# Changes to an antibody Fv against a VOC family protein

The target was a VOC family protein from Actinomycetes, possibly one domain of it: MSLDAKMITVDCAEPRKLAAWWAEVLDTEIAQDFGGEFVIVGAQPLVLGFQHVPEPRQVKNRVHVDFHTEDRPTEVDRLVELGASVVGEHSAGPLTWTVLRDPEGNEFCVAG

The starting Fv, numbered sequentially along each chain, was: VH: EVKLLESGGGLVKPGGSLKLSCTASGITSSKYFASWVRQIPEKRLEWVASILNNGQKFYPDSVAGRFTISRDNVRNILYLQMSSLRSEDTALYYCARGSNLDYWGQGTLVTVSS VL: DIVMTQAAFSNPVTLGTSASISCRSTKSLLFRNGANVLYWYLQKPGQSPQLLIYQGSNLFSGVPNRFSSSGSGTDFTLRISRVEAEDVGVYYCAQLLIFSSTFGGGTKLEIK

All structures and shifts in binding came from computer prediction, not from laboratory measurement.

## VL Tyr39Ile

VL Tyr39, in CDR-L1, only grazed the target's Gln32. Introducing Tyr39Ile brought a large decline in predicted binding from the starting Fv, the first template. No reliable pose emerged. So faint a contact did not explain the loss, though the ring may have supported neighboring loops.

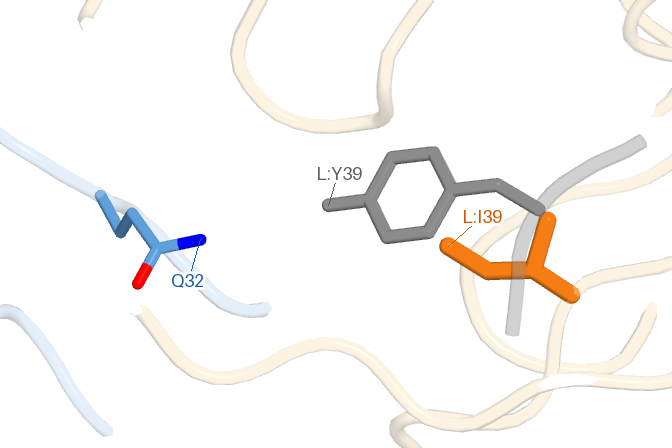
VL Tyr39Ile near target Gln32, with the old side chain gray, the new one orange and target residues blue. In every panel, a dashed line is a polar contact in that particular model; the description keeps to bonds found in a majority of the models.

## VL Phe31Leu and Ile98Arg

VL Phe31, in CDR-L1, lay against target Phe38. VL Ile98, in CDR-L3, touched target Ile40 and made a backbone hydrogen bond to Gln32. With Phe31Leu and Ile98Arg together, modelled binding got much worse, and the complex had no dependable pose. Losing an aromatic pairing or putting charge on a hydrophobic patch could each have been responsible.

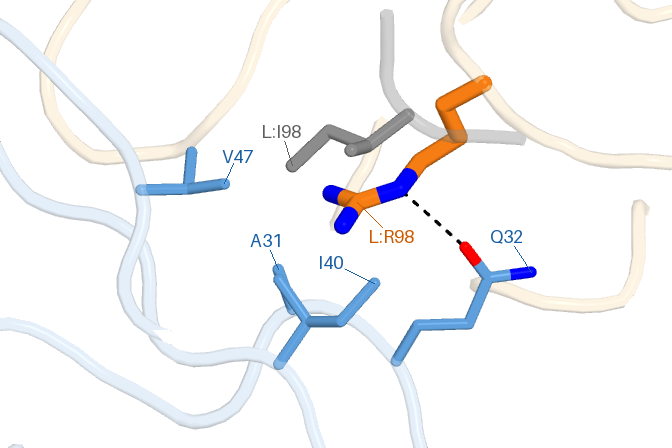
VL Ile98Arg with target Ala31, Gln32, Ile40 and Val47.

## VL Leu96Met and Leu97Gly

In CDR-L3, VL Leu96 and Leu97 both brushed target Gln32, and Leu97 also skimmed Phe34. This design was expected to bind far more weakly than the template. Its placement on the target was uncertain. Glycine may have loosened the loop, but its effect could not be separated from methionine's.

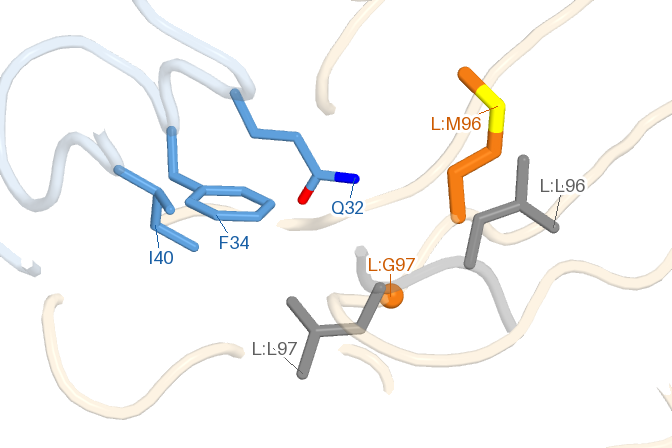
VL Leu96Met and Leu97Gly with target Gln32, Phe34 and Ile40.

## VL Phe60Tyr

VL Phe60, in CDR-L2, had no lasting contact with the target. The binder with Phe60Tyr was predicted to underperform the template badly. It yielded no trustworthy pose, and the contacts offered no explanation.

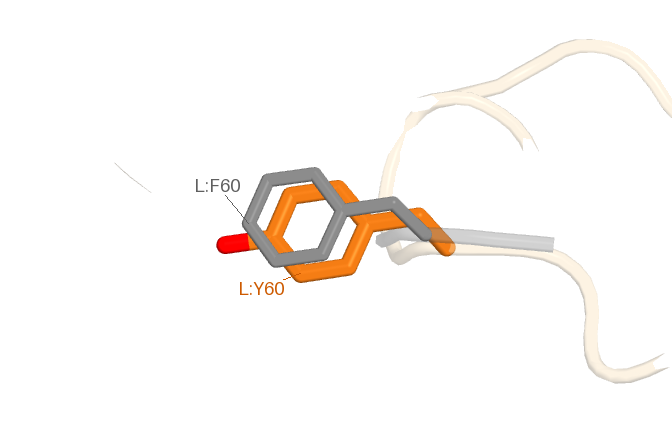
VL Phe60Tyr, with no target residue close enough to draw.

## VH Gln56Asn

VH Gln56, in CDR-H2, hydrogen-bonded to the backbone of target Ala43 and rested on Gln44. Introducing Gln56Asn improved predicted binding, and this design became the template.

Asn56 stayed against Gln44 and bonded to target Thr28 and the Gly42 backbone. VH Asn54, Lys57 and Phe58 gained contacts with target Asp27, Gln44 and Gly42, respectively, although VL Phe99 left target Met7. The shorter side chain probably let CDR-H2 settle closer.

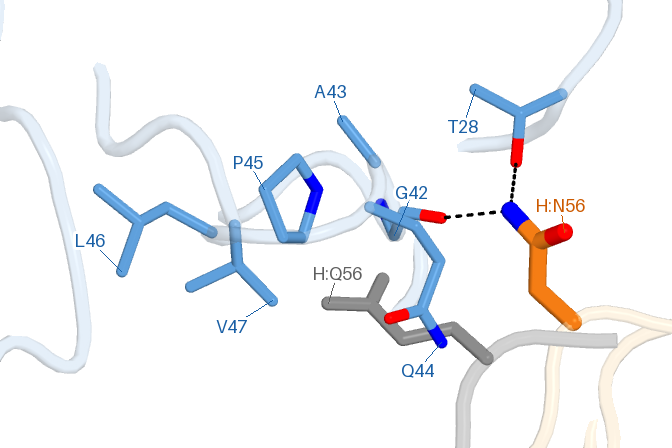
VH Gln56Asn with target Thr28 and the stretch from Gly42 to Val47.

## VH Ser99Val

In the new template, VH Ser99 of CDR-H3 lightly touched target Ala31 and Gln32. When it came to Ser99Val, computed binding stayed about where it was, so the template was kept. Valine made the same faint contacts, while VH Asn56 lost its bond to target Thr28. The serine hydroxyl appeared to be dispensable.

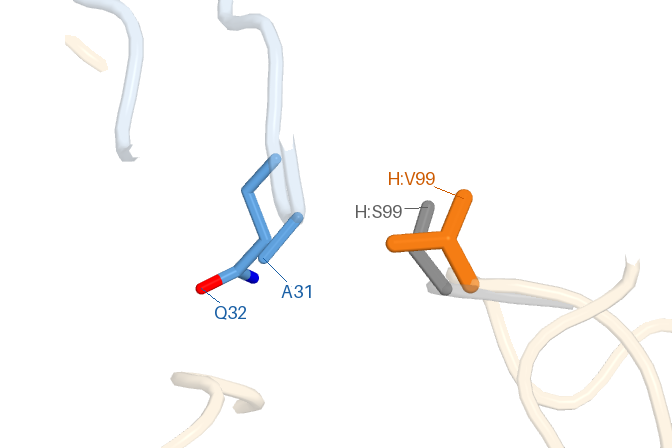
VH Ser99Val beside target Ala31 and Gln32.

## VH Asn53Lys

VH Asn53, in CDR-H2, hydrogen-bonded through its backbone to target Glu29. The Asn53Lys design was expected to bind about as tightly as the template, and was not carried forward.

Lysine kept that bond, formed a salt bridge with target Asp27 and leaned on Thr28 and Glu29. Nearby contacts shifted, with VH Asn54 losing hydrogen bonds to target Asp27 and Thr28 and gaining one to Gln44. These gains and losses may have cancelled.

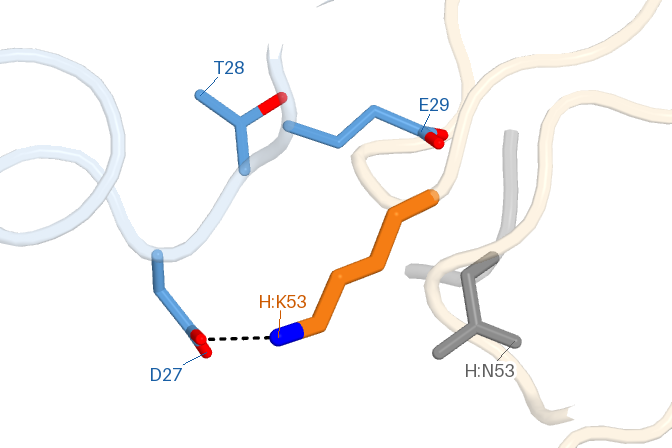
VH Asn53Lys with target Asp27, Thr28 and Glu29.

## VL Ile98Tyr

VL Ile98 now sat against target Ala31, still with its backbone bond to Gln32. The binder with Ile98Tyr fell far short of the template in predicted binding. No credible pose was found. Tyrosine, like the earlier arginine, was larger and more polar than isoleucine, suggesting a site with room only for a compact hydrophobic group.

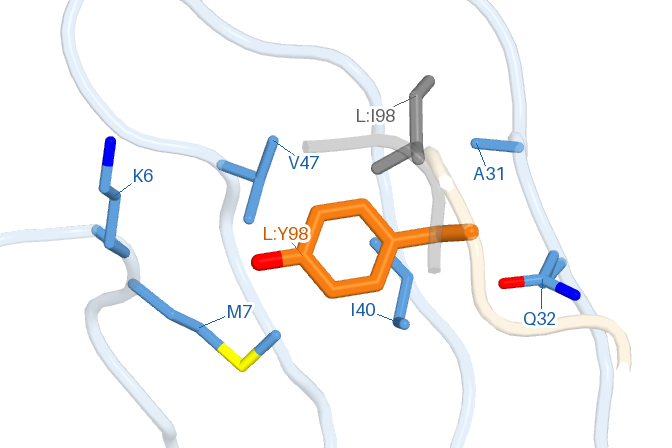
VL Ile98Tyr with target Lys6, Met7, Ala31, Gln32, Ile40 and Val47.

## VL Phe31Tyr

VL Phe31 nestled against target Met7 and Phe38. Introducing Phe31Tyr caused a steep decline in modelled binding, leaving the template in place. Tyrosine retained Phe38 but lost Met7. Its hydroxyl may have suited this nonpolar patch poorly, since burying a polar group without a partner is costly.

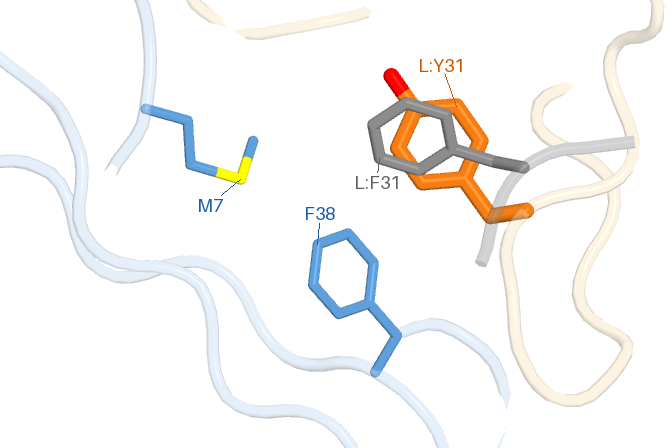
VL Phe31Tyr with target Met7 and Phe38.

## VH Asn54Met

VH Asn54, in CDR-H2, hydrogen-bonded to the target's Asp27 backbone and to Thr28, which it also pressed against. With Asn54Met, predicted binding got far worse, and the pose was unreliable. Methionine lacked the amide for such bonds, and its length may also have disturbed the loop's turn.

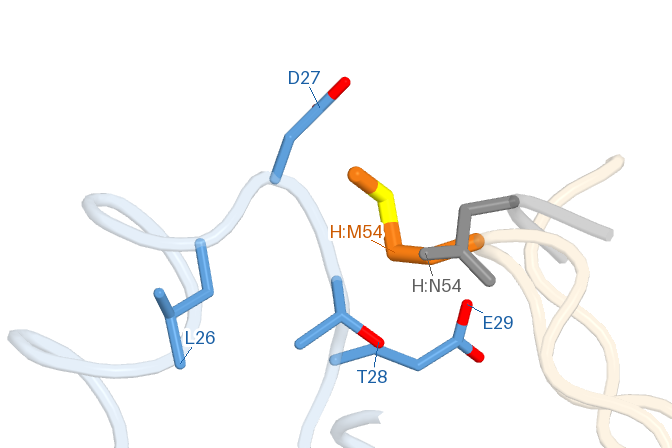
VH Asn54Met, laid onto the template's pose, with target Leu26, Asp27, Thr28 and Glu29.

## VH Asn53Phe

VH Asn53 still offered only its backbone bond to target Glu29. The Asn53Phe design was expected to bind more tightly than the template, and it took over that role.

Phenylalanine kept the same bond, while VH Asn56 lost its bond to target Thr28 and VL Arg32 stopped packing against target Thr9. These contacts did not account for the gain.

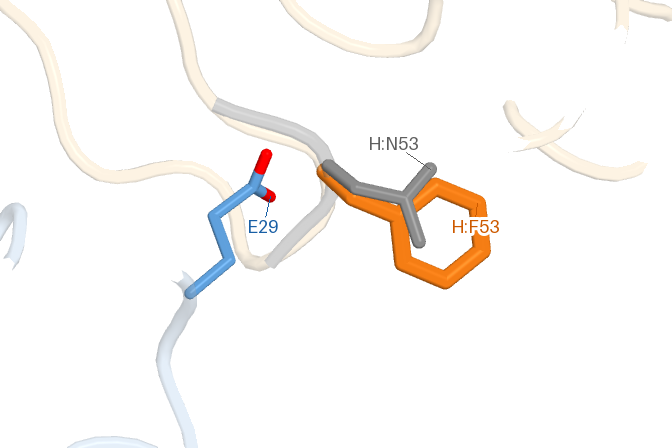
VH Asn53Phe beside target Glu29.

## VH Phe53Asn and VL Leu96Asn

VH Phe53 made its backbone bond to target Glu29, and VL Leu96 made one to target Gln32. The binder with Phe53Asn and Leu96Asn was predicted to trail the template by a wide margin, and was set aside.

Asn53 merely rested on Glu29, while Asn96 kept the Gln32 bond. Undoing the previous gain presumably cost something, but the size of the drop suggested that a polar residue at VL 96 also hurt.

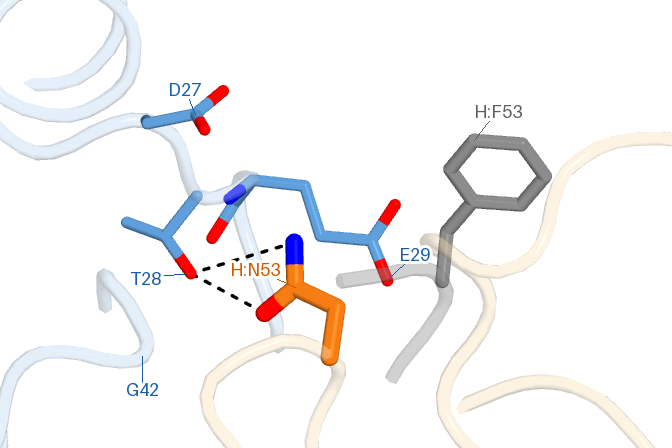
VH Phe53Asn with target Asp27, Thr28, Glu29 and Gly42.

## VL Phe99Tyr

VL Phe99, in CDR-L3, lay across target Lys6 and Val47. Introducing Phe99Tyr produced no real shift in computed binding, and the template stood. Tyrosine kept both contacts and added target Met7. The ring seemed to be what mattered, with space here for a hydroxyl.

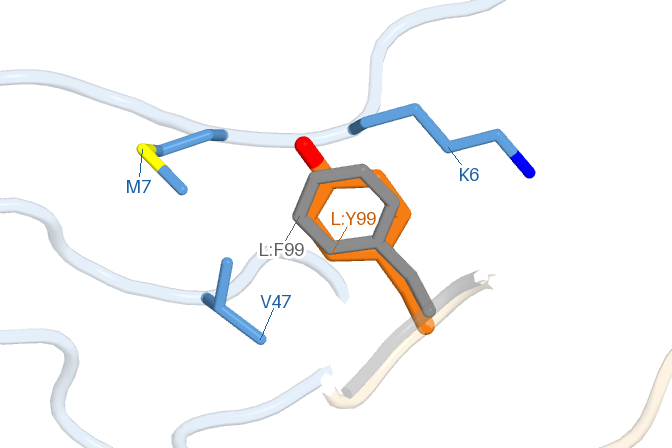
VL Phe99Tyr with target Lys6, Met7 and Val47.

## VH Asn56Leu and VL Gly34Val

VH Asn56 bonded to the target's Gly42 backbone and touched Gln44, whereas VL Gly34, in CDR-L1, made no consistent contact. With Asn56Leu and Gly34Val, predicted binding got better, and both changes entered the template.

Leu56 spread over target Gly42, Gln44, Pro45 and Leu46, and Val34 met target Glu37. VH Lys31 gained a salt bridge with target Asp27, and VH Phe33 a backbone bond to target Glu29, while VH Asn54 lost its earlier bonds to Asp27 and Thr28. Broader nonpolar packing plausibly helped, though neither change could be credited alone.

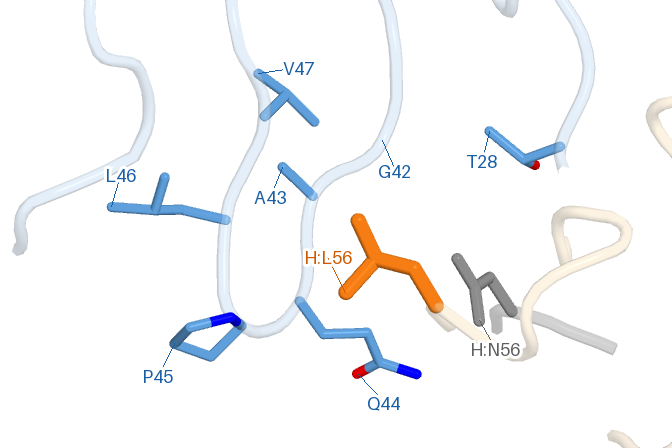
VH Asn56Leu with target Thr28 and the stretch from Gly42 to Val47.

## VH Leu101Phe

VH Leu101, in CDR-H3, had no persistent target contact. The Leu101Phe design was expected to bind roughly as well as the template, which was retained. Phenylalanine did not engage the target either, so its extra bulk apparently added nothing.

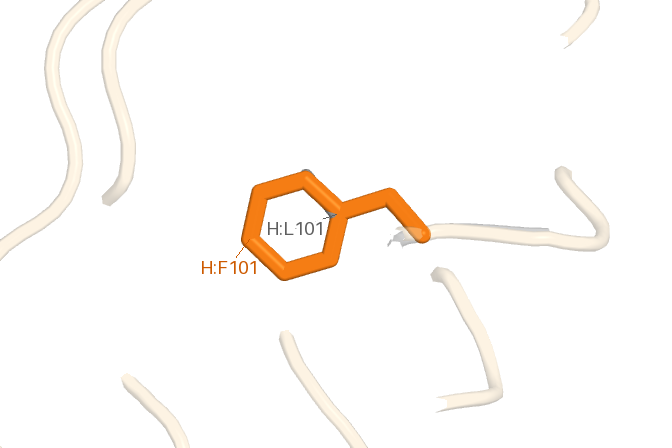
VH Leu101Phe, with no target residue near enough to show.

## VL Val34Asn

VL Val34 rested against target Glu37. The binder with Val34Asn greatly underperformed the template in modelled binding, so valine stayed.

Asparagine still touched Glu37, but contacts shifted across the interface, with VH Lys31 and Phe53 both leaving target Thr28. Valine's branched, nonpolar side chain may have steadied the pose, although the local contact alone did not explain the drop.

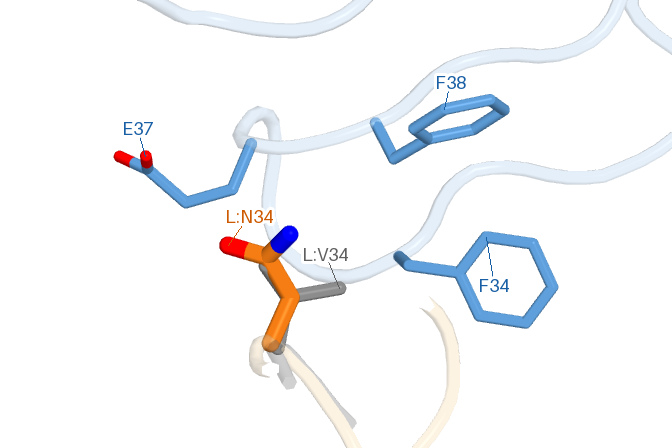
VL Val34Asn with target Phe34, Glu37 and Phe38.

## The best design

The best design differed from the start by VH Asn53Phe, VH Gln56Leu and VL Gly34Val. It was predicted to bind far better, with a confidently modelled interface.

Its sequence was: VH: EVKLLESGGGLVKPGGSLKLSCTASGITSSKYFASWVRQIPEKRLEWVASILFNGLKFYPDSVAGRFTISRDNVRNILYLQMSSLRSEDTALYYCARGSNLDYWGQGTLVTVSS VL: DIVMTQAAFSNPVTLGTSASISCRSTKSLLFRNVANVLYWYLQKPGQSPQLLIYQGSNLFSGVPNRFSSSGSGTDFTLRISRVEAEDVGVYYCAQLLIFSSTFGGGTKLEIK

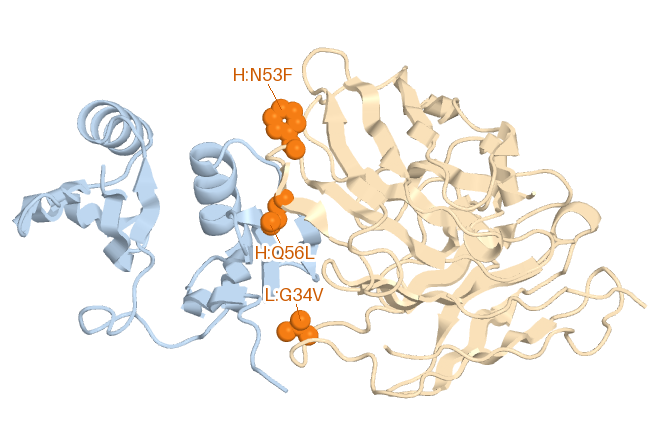
The final complex, with the target pale blue, the binder pale orange and side chains that differ from the start as orange spheres.

## What this target wants from a binder

On the VH side, the predictions favored a CDR-H2 covering two stretches of the target. Phe53 lay on target Asp27 and Thr28 in the final model, beside the small polar Asn54, while VH Lys31 supplied the salt bridge to Asp27. Along target Gly42 to Leu46, VH 56 did better with asparagine than glutamine, and better again with leucine in the company of VL Val34.

On the VL side, they favored largely nonpolar packing. This meant Phe31 against target Phe34 and Phe38, Val34 against Glu37, and the compact Ile98 against Ile40. At VL 99, either phenylalanine or tyrosine suited target Lys6, Met7 and Val47. Backbone bonds from VL 96 and 98 held target Gln32.

The predictions argued against tyrosine at VL 31 or 98, asparagine at VL 34 and methionine at VH 54. VL Tyr39, Phe60 and the Leu96–Leu97 pair were best left alone, even though they barely met the target, if at all, in the starting model. Lysine at VH 53, valine at VH 99 and phenylalanine at VH 101 were tolerated but brought no predicted gain.